# Nanobody design against an integron gene cassette protein

Target, an integron gene cassette protein from Gammaproteobacteria: MTPLEKVEALYEELVVSYGDGRQREIRAASKLLLIALFELKEHDNRGWQDLVEDHVRMLRDEPERYRRLIDANRGRTKGLGLEDADLQDFVA

Starting nanobody, numbered sequentially: QVQLQESGGGLVQAGESLRLSCAASGGTDTIVTMGWFRQAPGKEREFVASISTVSDKTYAMDFVKGRFTISRDNSKNTLYLQMNSLKPEDTAVYYCAADLMFAFYPPAAFYDYWGQGTQVTVSS

Here is the predicted structure of the unmutated complex.
Amino acid sequence: MTPLEKVEALYEELVVSYGDGRQREIRAASKLLLIALFELKEHDNRGWQDLVEDHVRMLRDEPERYRRLIDANRGRTKGLGLEDADLQDFVA
Amino acid sequence: QVQLQESGGGLVQAGESLRLSCAASGGTDTIVTMGWFRQAPGKEREFVASISTVSDKTYAMDFVKGRFTISRDNSKNTLYLQMNSLKPEDTAVYYCAADLMFAFYPPAAFYDYWGQGTQVTVSS
Repeated sequence: MTPLEKVEALYEELVVSYGDGRQREIRAASKLLLIALFELKEHDNRGWQDLVEDHVRMLRDEPERYRRLIDANRGRTKGLGLEDADLQDFVA
Repeated sequence: QVQLQESGGGLVQAGESLRLSCAASGGTDTIVTMGWFRQAPGKEREFVASISTVSDKTYAMDFVKGRFTISRDNSKNTLYLQMNSLKPEDTAVYYCAADLMFAFYPPAAFYDYWGQGTQVTVSS
């Protein structure tokens, strides 16, 4: 399971955990956003605001491009510590 | 599949200028970060400058500010590095890089897509 697939699975688990609650998708996404923003600020102090702004800009102005970006990133294994990256290229 | 090809390198005298180009092809609408790196013999690849393909904001290391300018030609999916006031210390292989994640000062390990490099040699 790639890093983005793990995040998508966690999101779905959070949605389910809210049961029949109103806005359960927004509540799940808001928890992920809270942690993501905090960690970006803690670890990329110089560029985290510009990074977030670019996400918002693309999603607002080019939503289909953003969907393709998600799809392209879903196949990436970078950061999983695969033992032999020379044999597999899950991103390409 | 994203492919990158650098051009424009060569031999120049100190104080002269060069403009490097990097042509991107194959699935380029998912590229959100592009940058230039350089590697002198016996040294690690060193970040030079990067650009967001969304906002066109640019980021450059202090050692090149005022001398090097990164830019894009959106109509041709081409990245440029204008290098002015070249010094012998700028001698290196220059690499174009691209990635599908936003980041503005990332290390070389961040980028998944690389060109083959173009040699820049600056003589005294």

Every structure and binding effect described here is predicted by computation, not measured.

Variant 1. T30V changes a CDR1 threonine that rests against target R68, L69 and A72. The variant is predicted to bind about as well as the parent, which is retained. Valine has a similar shape and touches the same residues, so the hydroxyl appears dispensable.

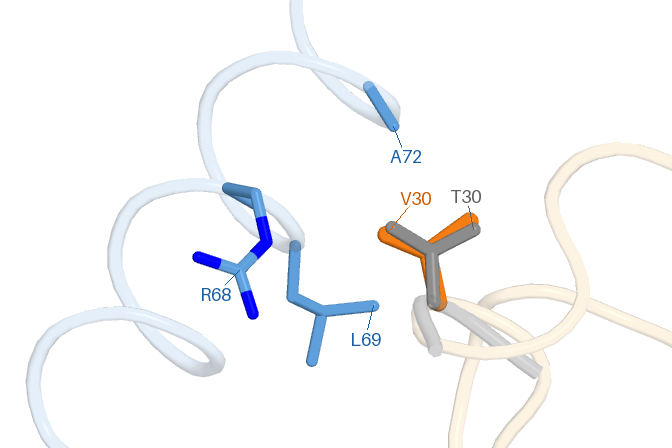
T30V beside target R68, L69 and A72, with the old side chain gray, the new one orange and target residues blue. The close-ups each come from a single predicted structure, whose polar contacts are dashed; some don't hold up in repeat predictions, and the text doesn't count them.

Variant 2. S55F+D112Y replaces a CDR2 serine hydrogen-bonded to target D54 and a CDR3 aspartate salt-bridged to target R76 and K78. The predicted verdict is greatly reduced binding, and both mutations are dropped. The complex cannot be modelled reliably. Exchanging small polar groups for rings may disrupt either site.

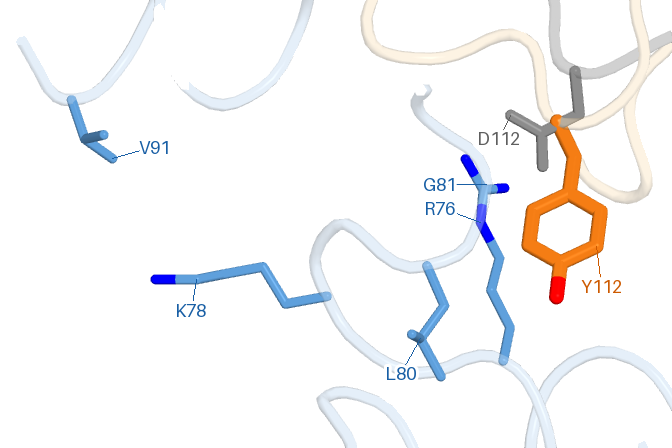
D112Y with target R76, K78, L80, G81 and V91.

Variant 3. S52E+S55N changes two serines that both hydrogen-bond to target D54. Predicted binding is far down against the parent, so neither is kept. No trustworthy pose emerges. Glutamate could repel the target's aspartate, but its effect cannot be separated from the asparagine's.

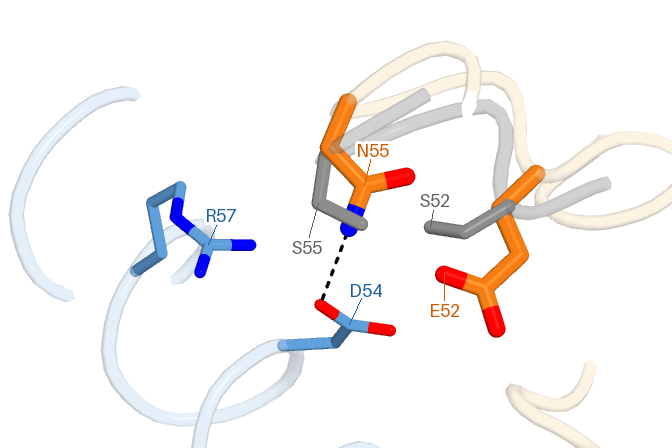
S52E+S55N with target D54 and R57.

Variant 4. Y105L replaces a CDR3 tyrosine lying against target R46. The modelled bond with the target is weaker than the parent's, and tyrosine stays. Leucine only grazes target D44, and the contact with target L69 passes from binder T30 to F102. A flat ring probably suits the arginine better than a shorter, branched chain.

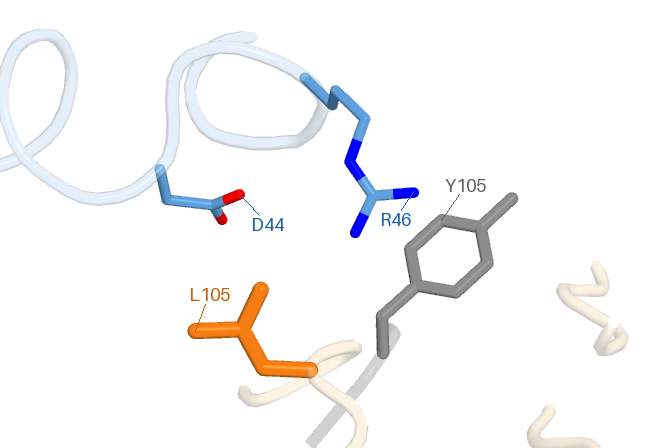
Y105L with target D44 and R46.

Variant 5. D29N+F104W alters a CDR1 aspartate salt-bridged to target R68 and a CDR3 phenylalanine touching target G47, D50 and L51. This variant is predicted to bind worse and is discarded. Binder N29 retains a backbone hydrogen bond to target R65 but loses the salt bridge, while W104 loses target L51. Either loss could be responsible.

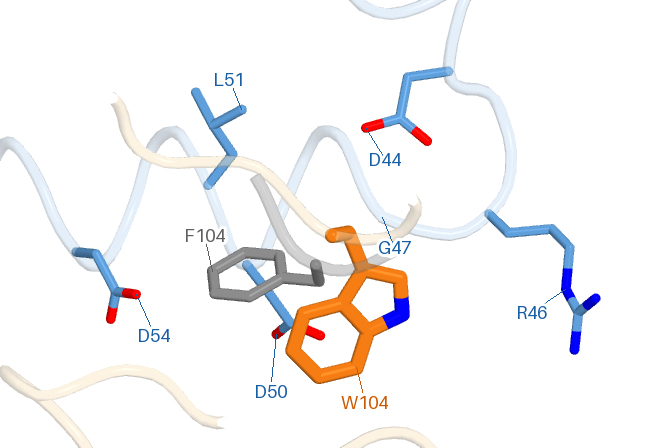
F104W with target D44, R46, G47, D50, L51 and D54.

Variant 6. S55R replaces one of the serines bonded to target D54. The computed verdict is essentially unchanged binding, so the parent stands. Arginine forms salt bridges with target D50, E53 and D54, but binder K57 loses its bridge to target E53 and binder Y105 leaves target R46. The gains and losses may cancel.

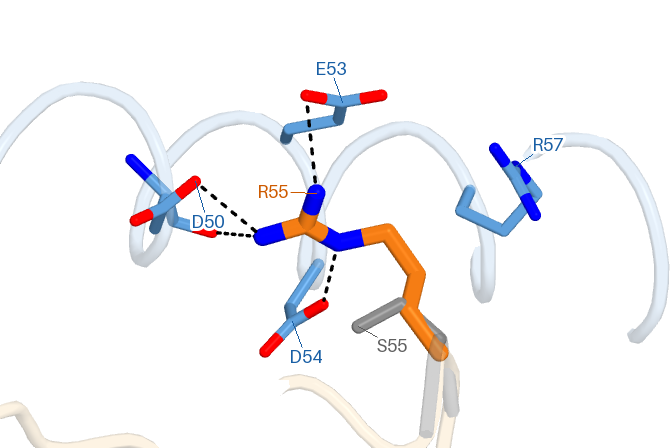
S55R with target D50, E53, D54 and R57.

Variant 7. S52K+D99H changes the other serine bonded to target D54, along with a CDR3 aspartate salt-bridged to target R76. Predicted binding is down against the parent, and the pair is dropped. Lysine makes a salt bridge with target D54, histidine hardly reaches target R76, and the pose shifts, parting binder L100 from target A72. Either larger side chain might cause that shift.

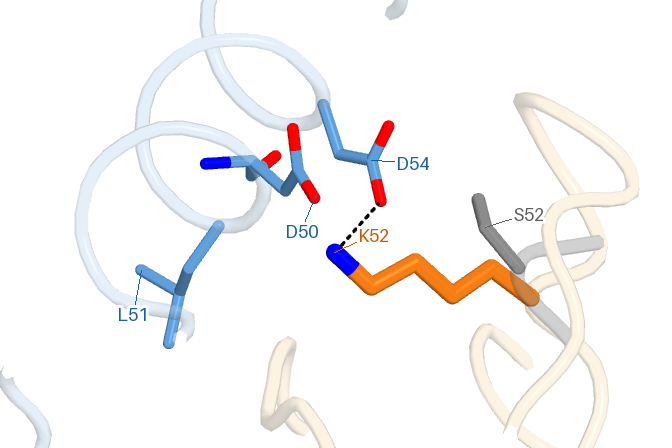
S52K with target D50, L51 and D54.

Variant 8. D99S changes only the aspartate paired with target R76. The modelled bond with the target is stronger, and this variant becomes the parent. Serine scarcely touches the arginine, but binder M101 now lies against it, and the backbones of binder F110 and Y111 hydrogen-bond to target R76 and K78, respectively. Giving up the salt bridge may let CDR3 settle better against this target loop.

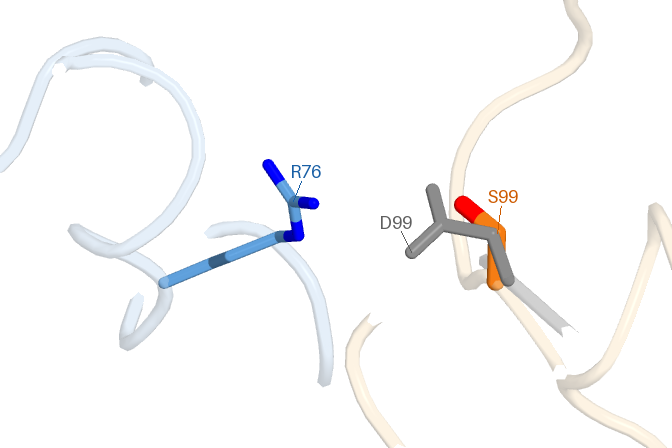
D99S with target R76.

Variant 9. K57R+F104R replaces a CDR2 lysine salt-bridged to target D50 and E53, and the phenylalanine that now touches target R46 and G47. The variant is predicted to bind better, and both mutations are carried forward. Binder R57 adds a salt bridge to target D54, despite lying near the target's own R57. Binder R104 rests on target L51, and binder Y59 regains a hydrogen bond to target D50. Arginines plausibly suit this acidic surface, though neither can be credited separately.

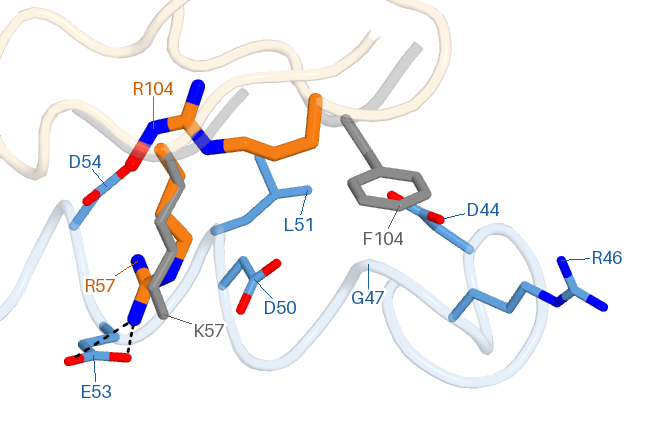
K57R+F104R with target D44, R46, G47, D50, L51, E53 and D54.

Variant 10. F110Q changes a CDR3 residue whose backbone hydrogen-bonds to target R76. The predicted verdict is about the same binding, and phenylalanine stays. Glutamine preserves that bond, suggesting that the ring adds little here.

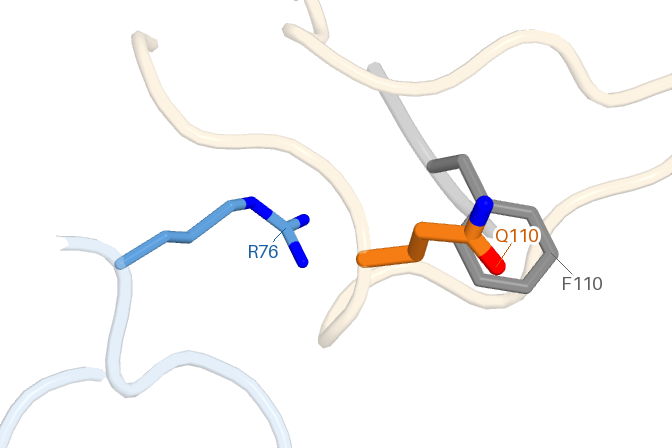
F110Q with target R76.

Variant 11. A103G removes a CDR3 methyl group at a position that only brushes target L51. Computed binding is flat against the parent, which is retained. Glycine is just as peripheral. Binder Y59 loses its hydrogen bond to target D50, apparently at little cost.

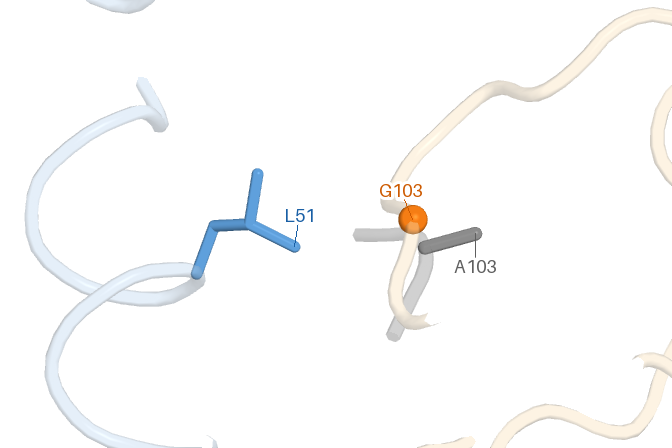
A103G with target L51.

Variant 12. V54Y+S55N changes a CDR2 valine nestled against target D54, R57 and M58, plus the neighboring serine bonded to target D54. The modelled bond with the target is much weaker, and both are rejected. Asparagine still bonds to target D54, but tyrosine loses that residue. Hydrogen bonds from binder S52 to target D54 and from the binder I31 backbone to target R65 also disappear. The larger pair may unseat CDR2 and nearby CDR1.

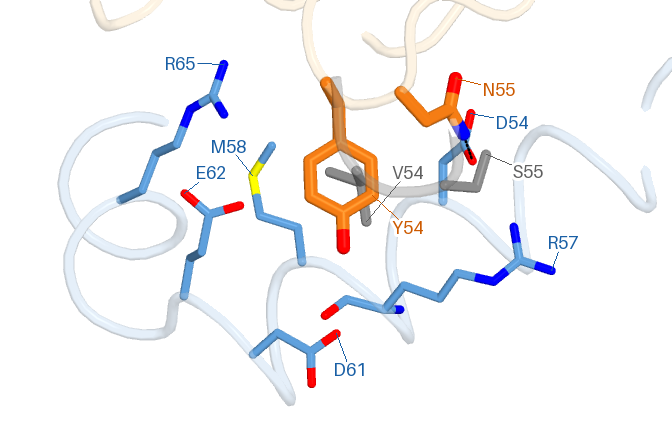
V54Y+S55N with target D54, R57, M58, D61, E62 and R65.

Variant 13. S55W puts a large ring in place of the serine bonded to target D54. The variant is predicted to bind far worse, so serine stays. Tryptophan leans on target R57 without making that bond, and binder V54 also loses target D54. Size alone is an unlikely explanation, since arginine is tolerated in variant 6. The missing polar partner for the aspartate probably matters.

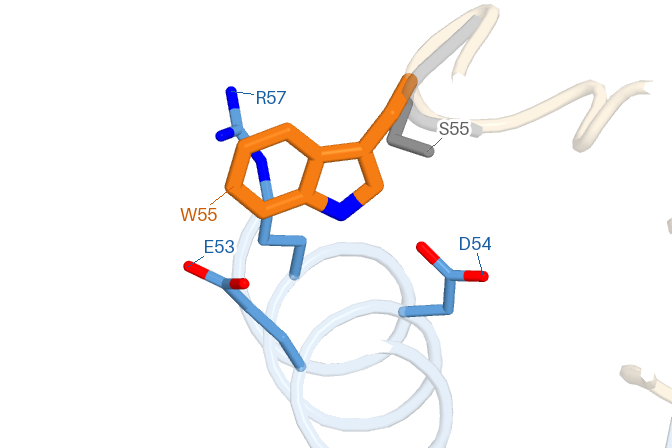
S55W with target E53, D54 and R57.

Variant 14. Y111L changes a CDR3 residue whose backbone hydrogen-bonds to target K78. The computed verdict is improved binding, making this the new parent. The backbone bond persists and no new contact appears, so the contacts do not explain the gain.

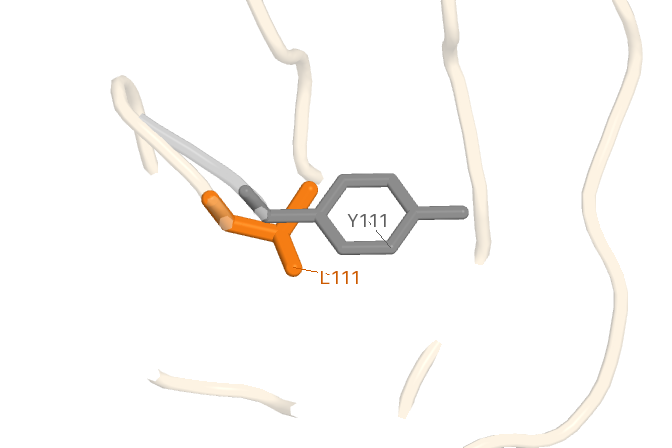
Y111L, with no target residue close enough to be drawn.

Variant 15. S55D introduces a negative charge at the serine bonded to target D54. Predicted binding is sharply down against the parent, and the mutation is dropped. The new aspartate pairs with target R57 but sits close to target D54, which loses its contacts with binder S52 and V54. Repulsion between the acids likely outweighs the added salt bridge.

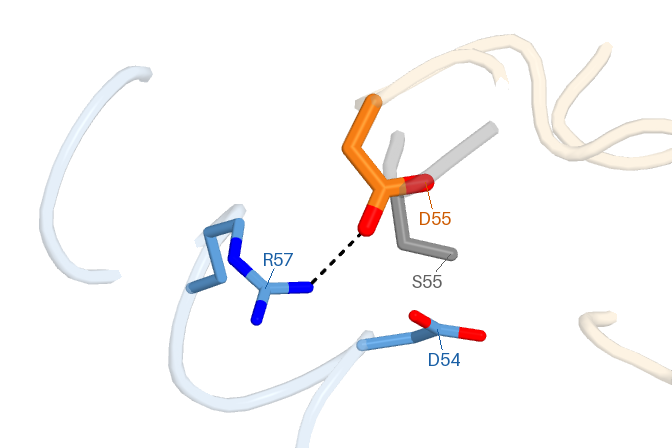
S55D with target D54 and R57.

Variant 16. T30I enlarges the threonine that now touches target R68 and A72. The modelled bond with the target is about as strong as the parent's, and threonine stays. Isoleucine keeps both contacts. Together with valine in variant 1, this suggests that any of these branched side chains will serve.

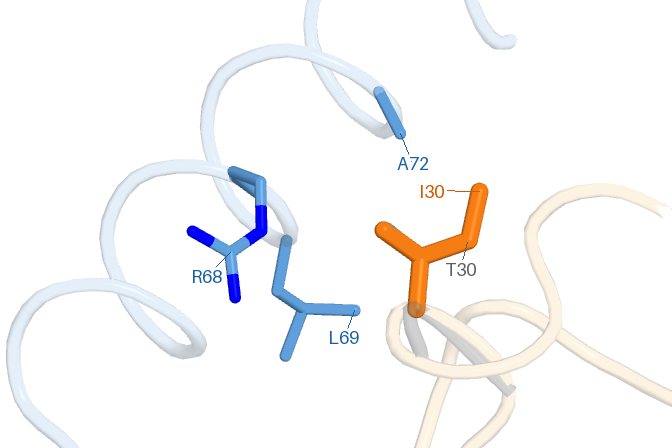
T30I with target R68, L69 and A72.

Variant 17. R104K replaces an arginine that, in the current parent, forms a salt bridge with target D44 and touches target G47 and L51. The variant is predicted to bind worse and is discarded. Lysine keeps only target G47, and binder F102 loses target M58. Positive charge alone seems insufficient, with arginine's reach and broad tip probably needed to span the site.

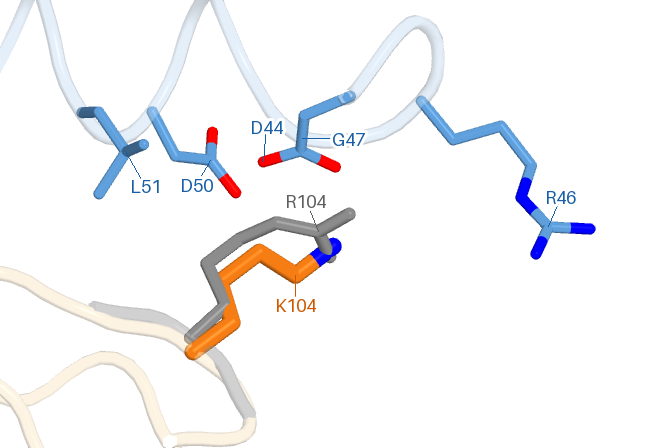
R104K with target D44, R46, G47, D50 and L51.

Variant 18. V32G removes a CDR1 side chain that sits against target M58 and L69. The predicted verdict is reduced binding, so valine stays. Glycine makes no lasting contact with the target. Binder F102 picks up target L69, but binder R57 loses its bridge to target D54 and binder M101 leaves target R76. Valine likely fills a hydrophobic patch and steadies the surrounding loops.

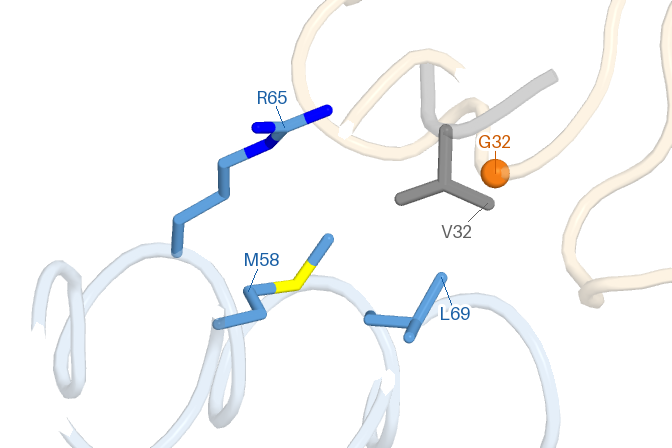
V32G with target M58, R65 and L69.

The best design is variant 14, which carries K57R+D99S+F104R+Y111L. It has a confidently modelled interface and is predicted to bind far better than the starting nanobody.

Final sequence: QVQLQESGGGLVQAGESLRLSCAASGGTDTIVTMGWFRQAPGKEREFVASISTVSDRTYAMDFVKGRFTISRDNSKNTLYLQMNSLKPEDTAVYYCAASLMFARYPPAAFLDYWGQGTQVTVSS

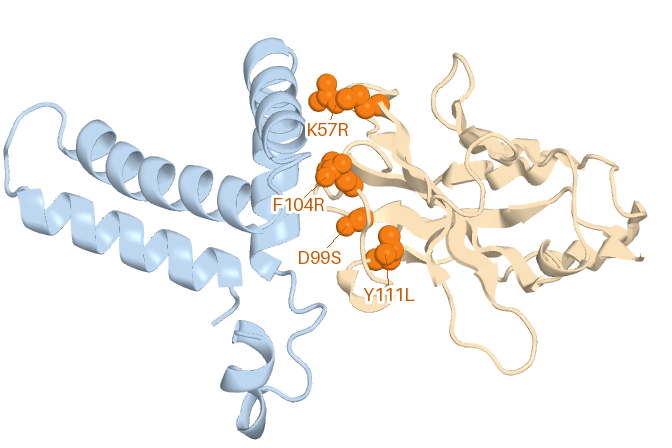
The final complex, with the target pale blue, the binder pale orange and side chains that differ from the start as orange spheres.

Against this target, the predictions favor a CDR2 that supplies hydrogen-bond donors and positive charge to the acidic helix. Binder S52 and S55 bond to target D54, binder R57 pairs with target D50, E53 and D54, and compact V54 fits beside target M58. At binder position 55, arginine is tolerated, whereas tryptophan and aspartate are best avoided. Both variants containing asparagine there also fare badly, though each has a second mutation.

In CDR1, the models favor keeping hydrophobic V32 against target M58 and L69, while position 30 accepts threonine, valine or isoleucine. Binder D29 remains paired with target R68, although its contribution is not isolated.

In CDR3, binder L100, M101 and F102 provide nonpolar contact, and the backbone at positions 110 and 111 holds target R76 and K78. The predictions prefer arginine to lysine at 104, serine to aspartate at 99, leucine to tyrosine at 111 and, on the starting design, tyrosine to leucine at 105. They give no reason to add salt bridges at the expense of neighboring contacts.